Substitutions in a nanobody against a UPF0033 domain protein

The target was a UPF0033 domain-containing protein from Pseudomonadota.

Target sequence: MFPSMTMIRLDLTGLKCPLPTLKTRKALQSLKAGERLEVCCTDPLAVIDIPNLIRETGDRVEIVDRSDRGILFLIEKTGQAG

Starting nanobody: QVQLQESGGGLVQPGSSLRLSCAASGFPFENYYMHWVRQAPGKGPEWVSSINIGGSFTNYATSVKGRFSISRDNPSKTLYLQMNSLRPEDSAVYYCAAEKPRKGEYYRIEFEYRGQGTQVTVSS

Folding the sequences together gives this model.
Amino acid sequence: MFPSMTMIRLDLTGLKCPLPTLKTRKALQSLKAGERLEVCCTDPLAVIDIPNLIRETGDRVEIVDRSDRGILFLIEKTGQAG
Amino acid sequence: QVQLQESGGGLVQPGSSLRLSCAASGFPFENYYMHWVRQAPGKGPEWVSSINIGGSFTNYATSVKGRFSISRDNPSKTLYLQMNSLRPEDSAVYYCAAEKPRKGEYYRIEFEYRGQGTQVTVSS
């Protein structure tokens, strides 16, 4: 592959509660420390649900972009949080 | 035949602006996430920016955020990178790259198509 990327994408656009949270939790279980997960959501509840999930897991989350069309989250798996 | 052709590179002074273009053909450009990646001499490739299929989500490397702006025009199958406030450390070959999205699944980002690159040199 031409460029080396350590980022994983999870496109959850069109999915509604509880699927964005469930799929994000499942993806996080497969990540190693330092890996990053980019999550795209259109469900308005995701602005609350995703940060709450990440607070619970002890990982890091940032909103990278948001508009009336949705929210782009960047999640970084931290060290031995669990 | 799939083609990605970058253009707009050149030799400029620090603080200058450049606009890169990437003309796409041979694939359904409007269904691909597009990226800019750069590679300086003797270094590994560095991801610069991404844009989703509709252009509603953009993302940038920390080193370029606030200075670079990615955009796309799907009717003309063209990707752009506006580079402002250029610094010597921005000197590199800039490539556009295409990622086919997979909805509802997580996947490691991989570039299915990539261009030949355009040289940007920022020097006093």
């Amino acid at each position: 592959m031409f460029p080396s990327m350590t980022m994983i994408r999870l496109d959850l656009t069109g999915l509604k509660c509880p699927l964005p949270t469930l799929k994000t939790r499942k993806a996080l279980q497969s990540l190693k420390a330092g890996e990053r997960l980019e999550v795209c959501c259109t469900d308005p509840l995701a602005v609350i649900d995703i940060p709450n999930l990440i607070r619970e897991t002890g990982d890091r989350v940032e909103i990278v972009d948001r508009s009336d069309r949705g929210i782009l989250f960047l999640i970084e798996k931290t060290g031995q949080a669990g | 035949q799939v083609q990605l052709q970058e253009s707009g590179g050149g030799l400029v002074q620090p603080g200058s602006s450049l606009r890169l273009s990437c003309a796409a053909s041979g694939f359904p450009f409007e269904n691909y996430y597009m990226h800019w990646v750069r590679q300086a001499p003797g270094k590994g490739p560095e991801w610069v920016s991404s844009i989703n299929i509709g252009g509603s989500f953009t993302n940038y490397a920390t080193s370029v955020k606030g200075r670079f702006s990615i955009s796309r025009d799907n009717p003309s199958k063209t990707l752009y990178l506006q580079m402002n406030s250029l610094r010597p450390e921005d000197s590199a070959v800039y490539y556009c790259a295409a990622e086919k999205p997979r909805k509802g699944e997580y996947y490691r980002i991989e570039f299915e198509y990539r261009g030949q690159g355009t040289q940007v040199t920022v020097s006093s």

All structures and binding outcomes here were computed, and none was checked by experiment.

The first variant carried R102K in the binder's CDR3 (numbering is sequential along each chain), where the arginine only grazed target D11. Computed binding did not change appreciably, and the starting design remained the reference, the best design so far. The lysine made no stable target contact, so there was probably little at stake.

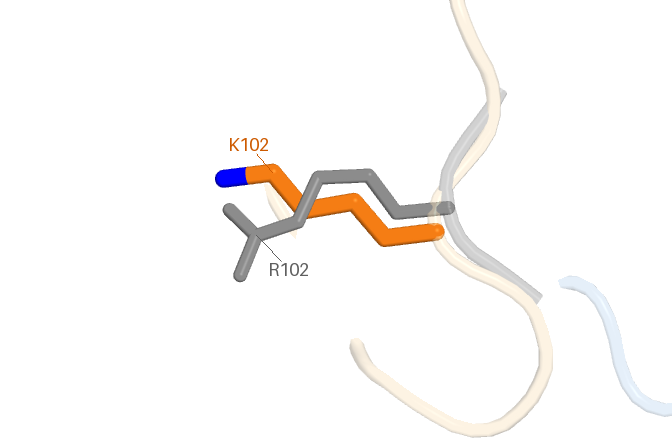
R102K, with no target residue near enough to draw; close-ups show the old side chain in gray, the new one in orange and target residues in blue. The close-ups each come from a single predicted structure, whose polar contacts are dashed; the description keeps to bonds found in a majority of the models.

In CDR1, Y33V replaced a tyrosine that rested against target R9. The substitution was predicted to be harmless, but was not kept. Valine hardly reached R9, which suggested that the tyrosine's contact had contributed little.

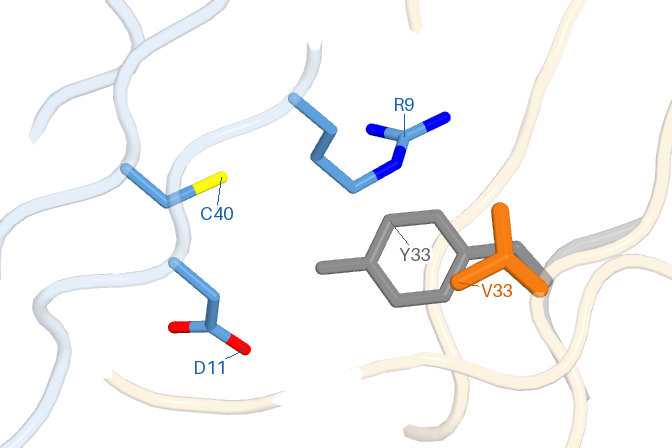
Y33V with target R9, D11 and C40.

I109V shortened a CDR3 residue that lay against target M5, M7 and R9 and shared a backbone hydrogen bond with M7. Computed binding held steady, and the reference kept isoleucine. Valine preserved all these interactions, so the extra carbon seemed dispensable.

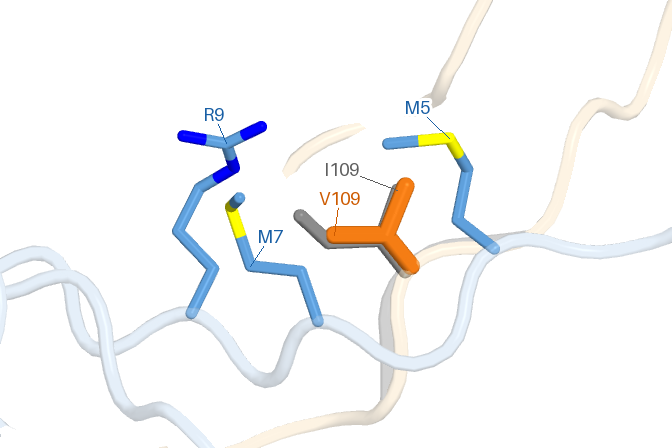
I109V beside target M5, M7 and R9.

In CDR2, F57L replaced a phenylalanine nestled against target D65, G70, I71 and L72. Computed binding went up, and this variant became the reference. Leucine kept those neighbors and added target R66, while binder T58 gained a side-chain hydrogen bond to D65. Although some CDR3 contacts were lost, a branched aliphatic group may have fitted this turn of the target better than a flat ring.

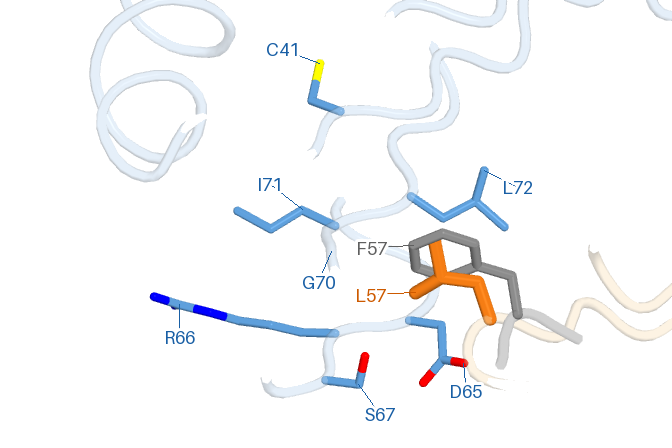
F57L among target C41, D65, R66, S67, G70, I71 and L72.

L57V then shortened the new leucine, which touched target D65, R66, G70, I71 and L72. Computed binding went down sharply, so leucine stayed. Of those partners, valine retained only G70 and L72. Being hydrophobic was apparently not enough, and the position needed the reach that both leucine and phenylalanine offered.

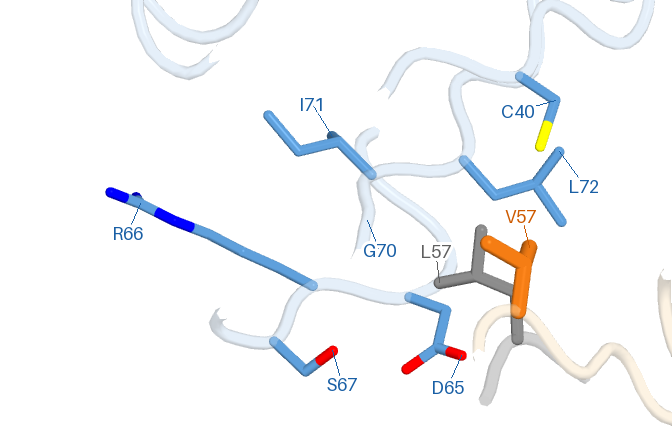
L57V among target C40, D65, R66, S67, G70, I71 and L72.

Next door, T58M replaced a threonine that hydrogen-bonded to target D65 through both backbone and side chain. It was predicted to be harmless, and the reference stood. Methionine kept only the backbone bond, suggesting that the threonine hydroxyl was not essential.

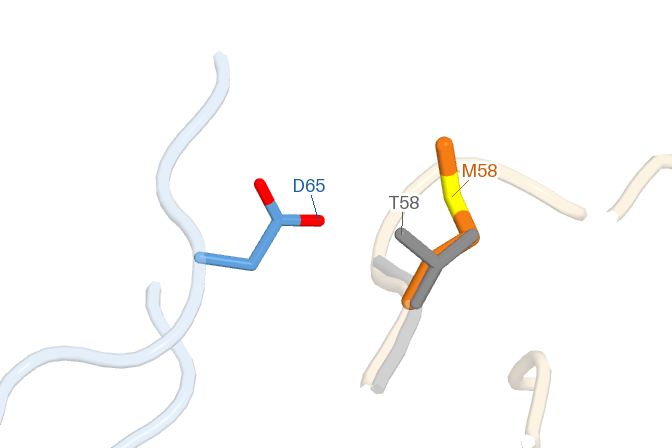
T58M beside target D65.

Y33W enlarged the CDR1 tyrosine, which in the current reference touched target R9 and hydrogen-bonded to D11. The substitution was predicted to be helpful and joined L57 in the reference. Tryptophan gave up the D11 bond but spanned target R9 and C40, so its broader ring plausibly covered the surface better. CDR3 contacts also changed and may have contributed: binder E105 took over from G104 in a backbone bond to D11 and formed a salt bridge with target K23.

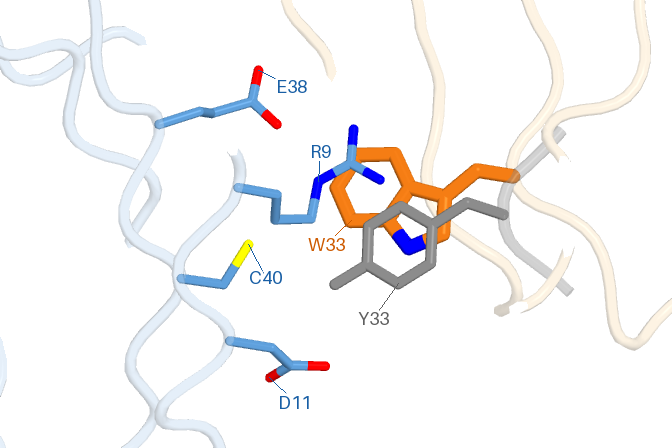
Y33W with target R9, D11, E38 and C40.

Y107V altered a CDR3 tyrosine that leaned on target R9 and hydrogen-bonded to it through both side chain and backbone. This was predicted to be very harmful and was discarded. Only the backbone bond survived, and binder Y106 lost contact with target L37. The tyrosine's ring and hydroxyl probably held the arginine in a way that a short aliphatic group could not.

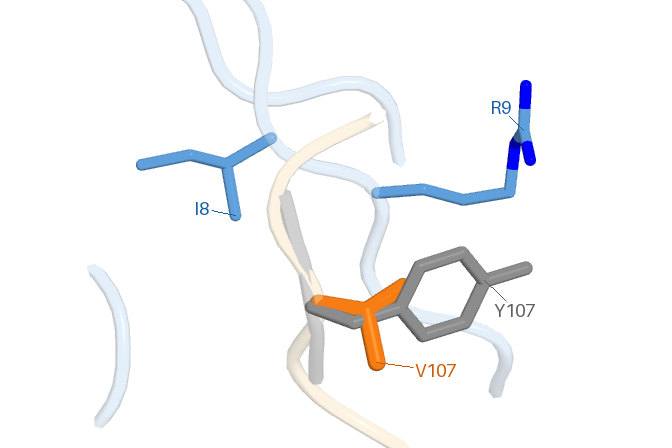
Y107V next to target I8 and R9.

E99D shortened the CDR3 glutamate that formed a salt bridge with the same target arginine. Computed binding stayed level, and the reference retained glutamate. Aspartate still made the bridge, so either length appeared sufficient to reach R9.

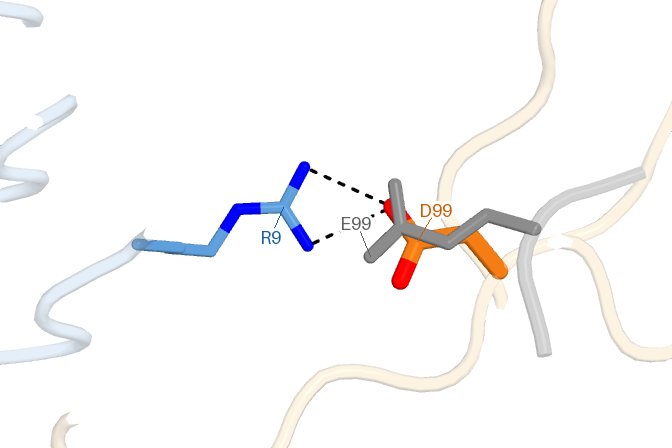
E99D facing target R9.

Back in CDR2, N59I replaced an asparagine that hydrogen-bonded to target E38 and touched V64. Computed binding fell steeply, and asparagine stayed. Isoleucine contacted target V64 and L72 but could not bond to E38. Leaving that carboxylate beside a nonpolar group likely cost more than the added hydrophobic contact returned.

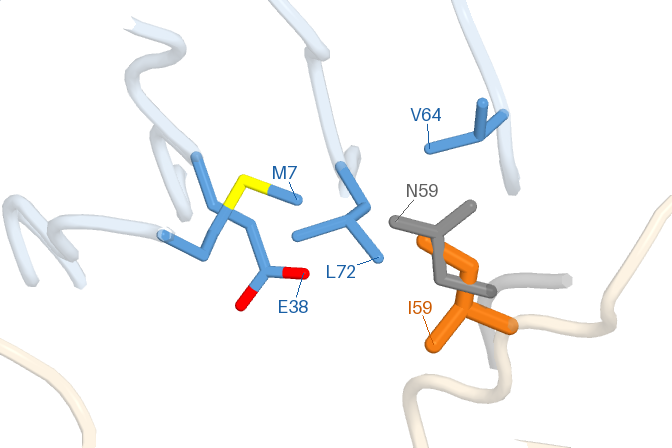
N59I with target M7, E38, V64 and L72.

S56L put a larger, nonpolar residue in place of a CDR2 serine that sat against target R69. The substitution was predicted to be harmless and was not carried forward. Leucine simply touched the same arginine, and its bulk seemed to add nothing useful.

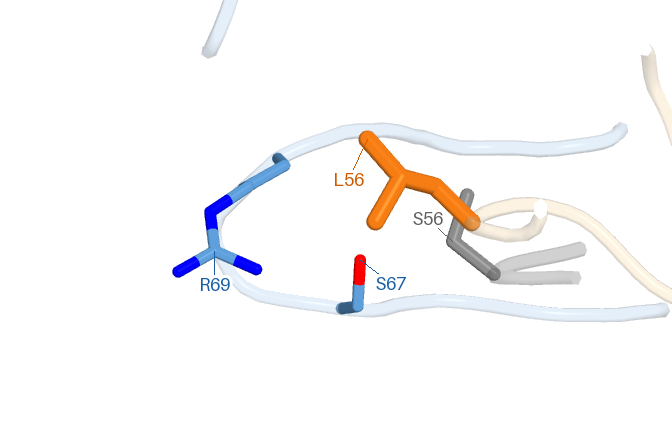
S56L near target S67 and R69.

S56D exchanged that serine, still lying against target R69, for an acidic residue. Computed binding went up, and D56 entered the reference alongside W33 and L57. Aspartate formed a salt bridge with R69 and both touched and hydrogen-bonded to target S67. Since leucine had made no difference, the gain probably came from charge and hydrogen bonding rather than size.

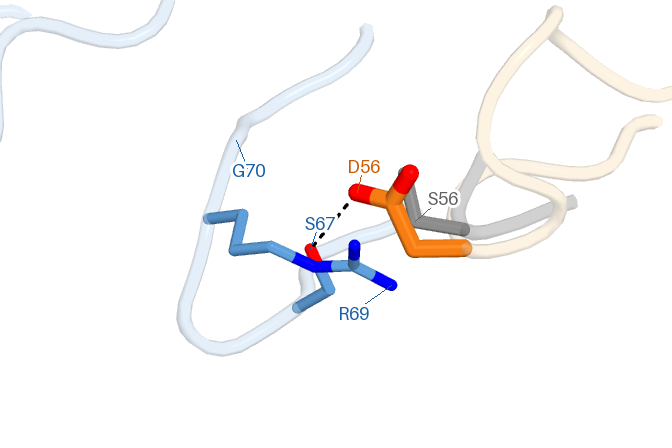
S56D near target S67, R69 and G70.

Y107Q placed a polar amide where the binder's tyrosine lay along target R9 and hydrogen-bonded to it. Computed binding went down, leaving the reference as it was. Like valine, glutamine kept only the backbone bond. A flexible polar side chain apparently could not stand in for the ring and its hydroxyl.

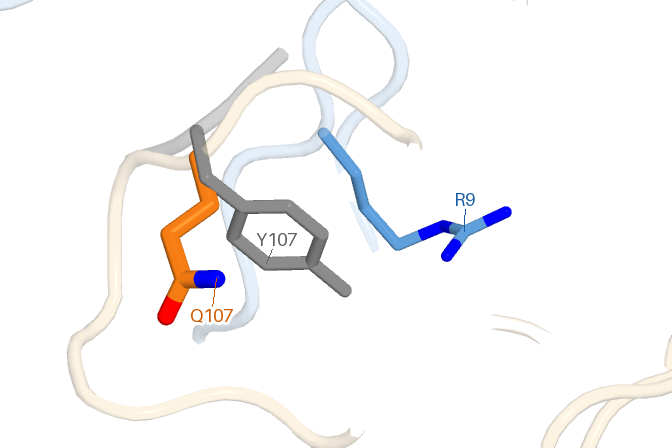
Y107Q beside target R9.

E99Q removed the charge from the binder glutamate that paired with target R9. The change was predicted to be harmless, though it was not adopted. Glutamine replaced the salt bridge with a hydrogen bond. Together with E99D, this suggested that a polar partner for R9 sufficed here, charged or not.

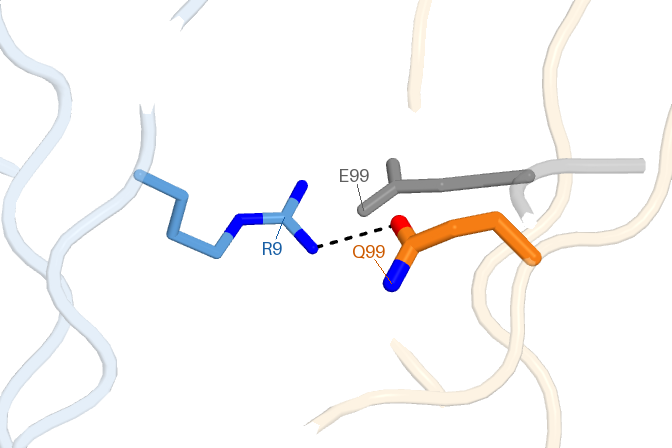
E99Q facing target R9.

N59F introduced a ring in place of the binder asparagine that bonded to target E38 and touched V64. It was predicted to be strongly harmful and was dropped. The nanobody shifted on the target, with F59 meeting target D65, G70, I71 and L72, the patch that binder L57 occupied in the reference. Binder W33 lost target R9 and C40, and binder D56 lost its hydrogen bond to target S67. As with isoleucine, the missing E38 bond was a likely cause, here perhaps compounded by bulk.

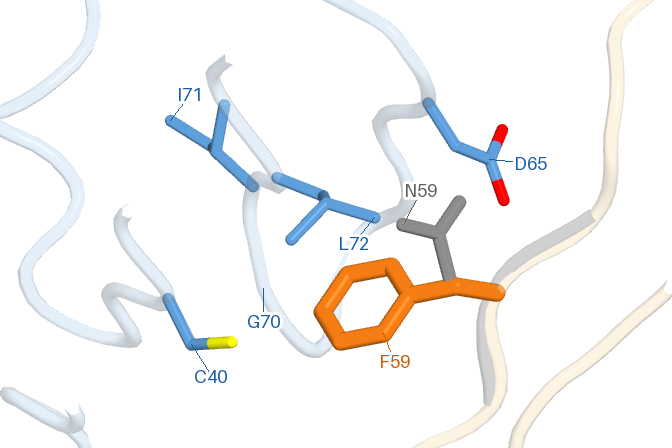
N59F, with the old binder laid onto the new pose, among target C40, D65, G70, I71 and L72.

In CDR3, R108Y replaced an arginine that only brushed target T6, M7 and I8. Computed binding was essentially unchanged, and arginine remained. Tyrosine settled against target I8 and E35 and hydrogen-bonded to E35. Losses nearby may have offset this, since binder E105 and Y107 gave up hydrogen bonds to target D11 and R9, respectively, and binder Y106 parted from target L37.

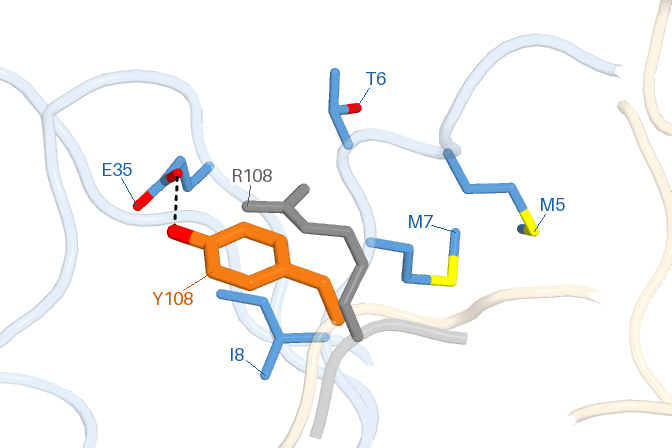
R108Y with target M5, T6, M7, I8 and E35.

The best design overall combined Y33W, S56D and F57L. Its computed binding was far above that of the starting nanobody, and its interface was predicted with confidence.

Final sequence: QVQLQESGGGLVQPGSSLRLSCAASGFPFENYWMHWVRQAPGKGPEWVSSINIGGDLTNYATSVKGRFSISRDNPSKTLYLQMNSLRPEDSAVYYCAAEKPRKGEYYRIEFEYRGQGTQVTVSS

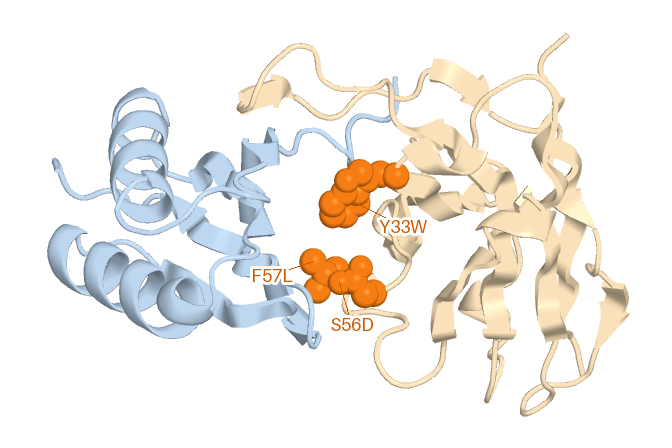
The final complex, with the target in pale blue, the binder in pale orange and the side chains changed by Y33W, S56D and F57L as orange spheres.

Against this target, the predictions favored a binder that engaged two regions. For the target stretch from V64 to L72 and nearby E38, CDR2 did best with aspartate at 56 to meet S67 and R69, leucine at 57 to fill the turn, and asparagine at 59 to bond with E38. Around target R9, the preferred binder residues were tryptophan at 33 and tyrosine at 107, with either an acid or an amide at 99. Backbone hydrogen bonds from CDR3 to target M7, R9 and D11, and framework contacts with target F2 and M5, rounded out the modelled interface, although their importance was not tested directly.

Binder positions 58, 102, 108 and 109 each tolerated the substitution tried, without predicted benefit. The predictions argued against shortening binder position 57 to valine, putting a bulky hydrophobic residue at 59, or trading the tyrosine at 107 for a smaller, nonaromatic side chain.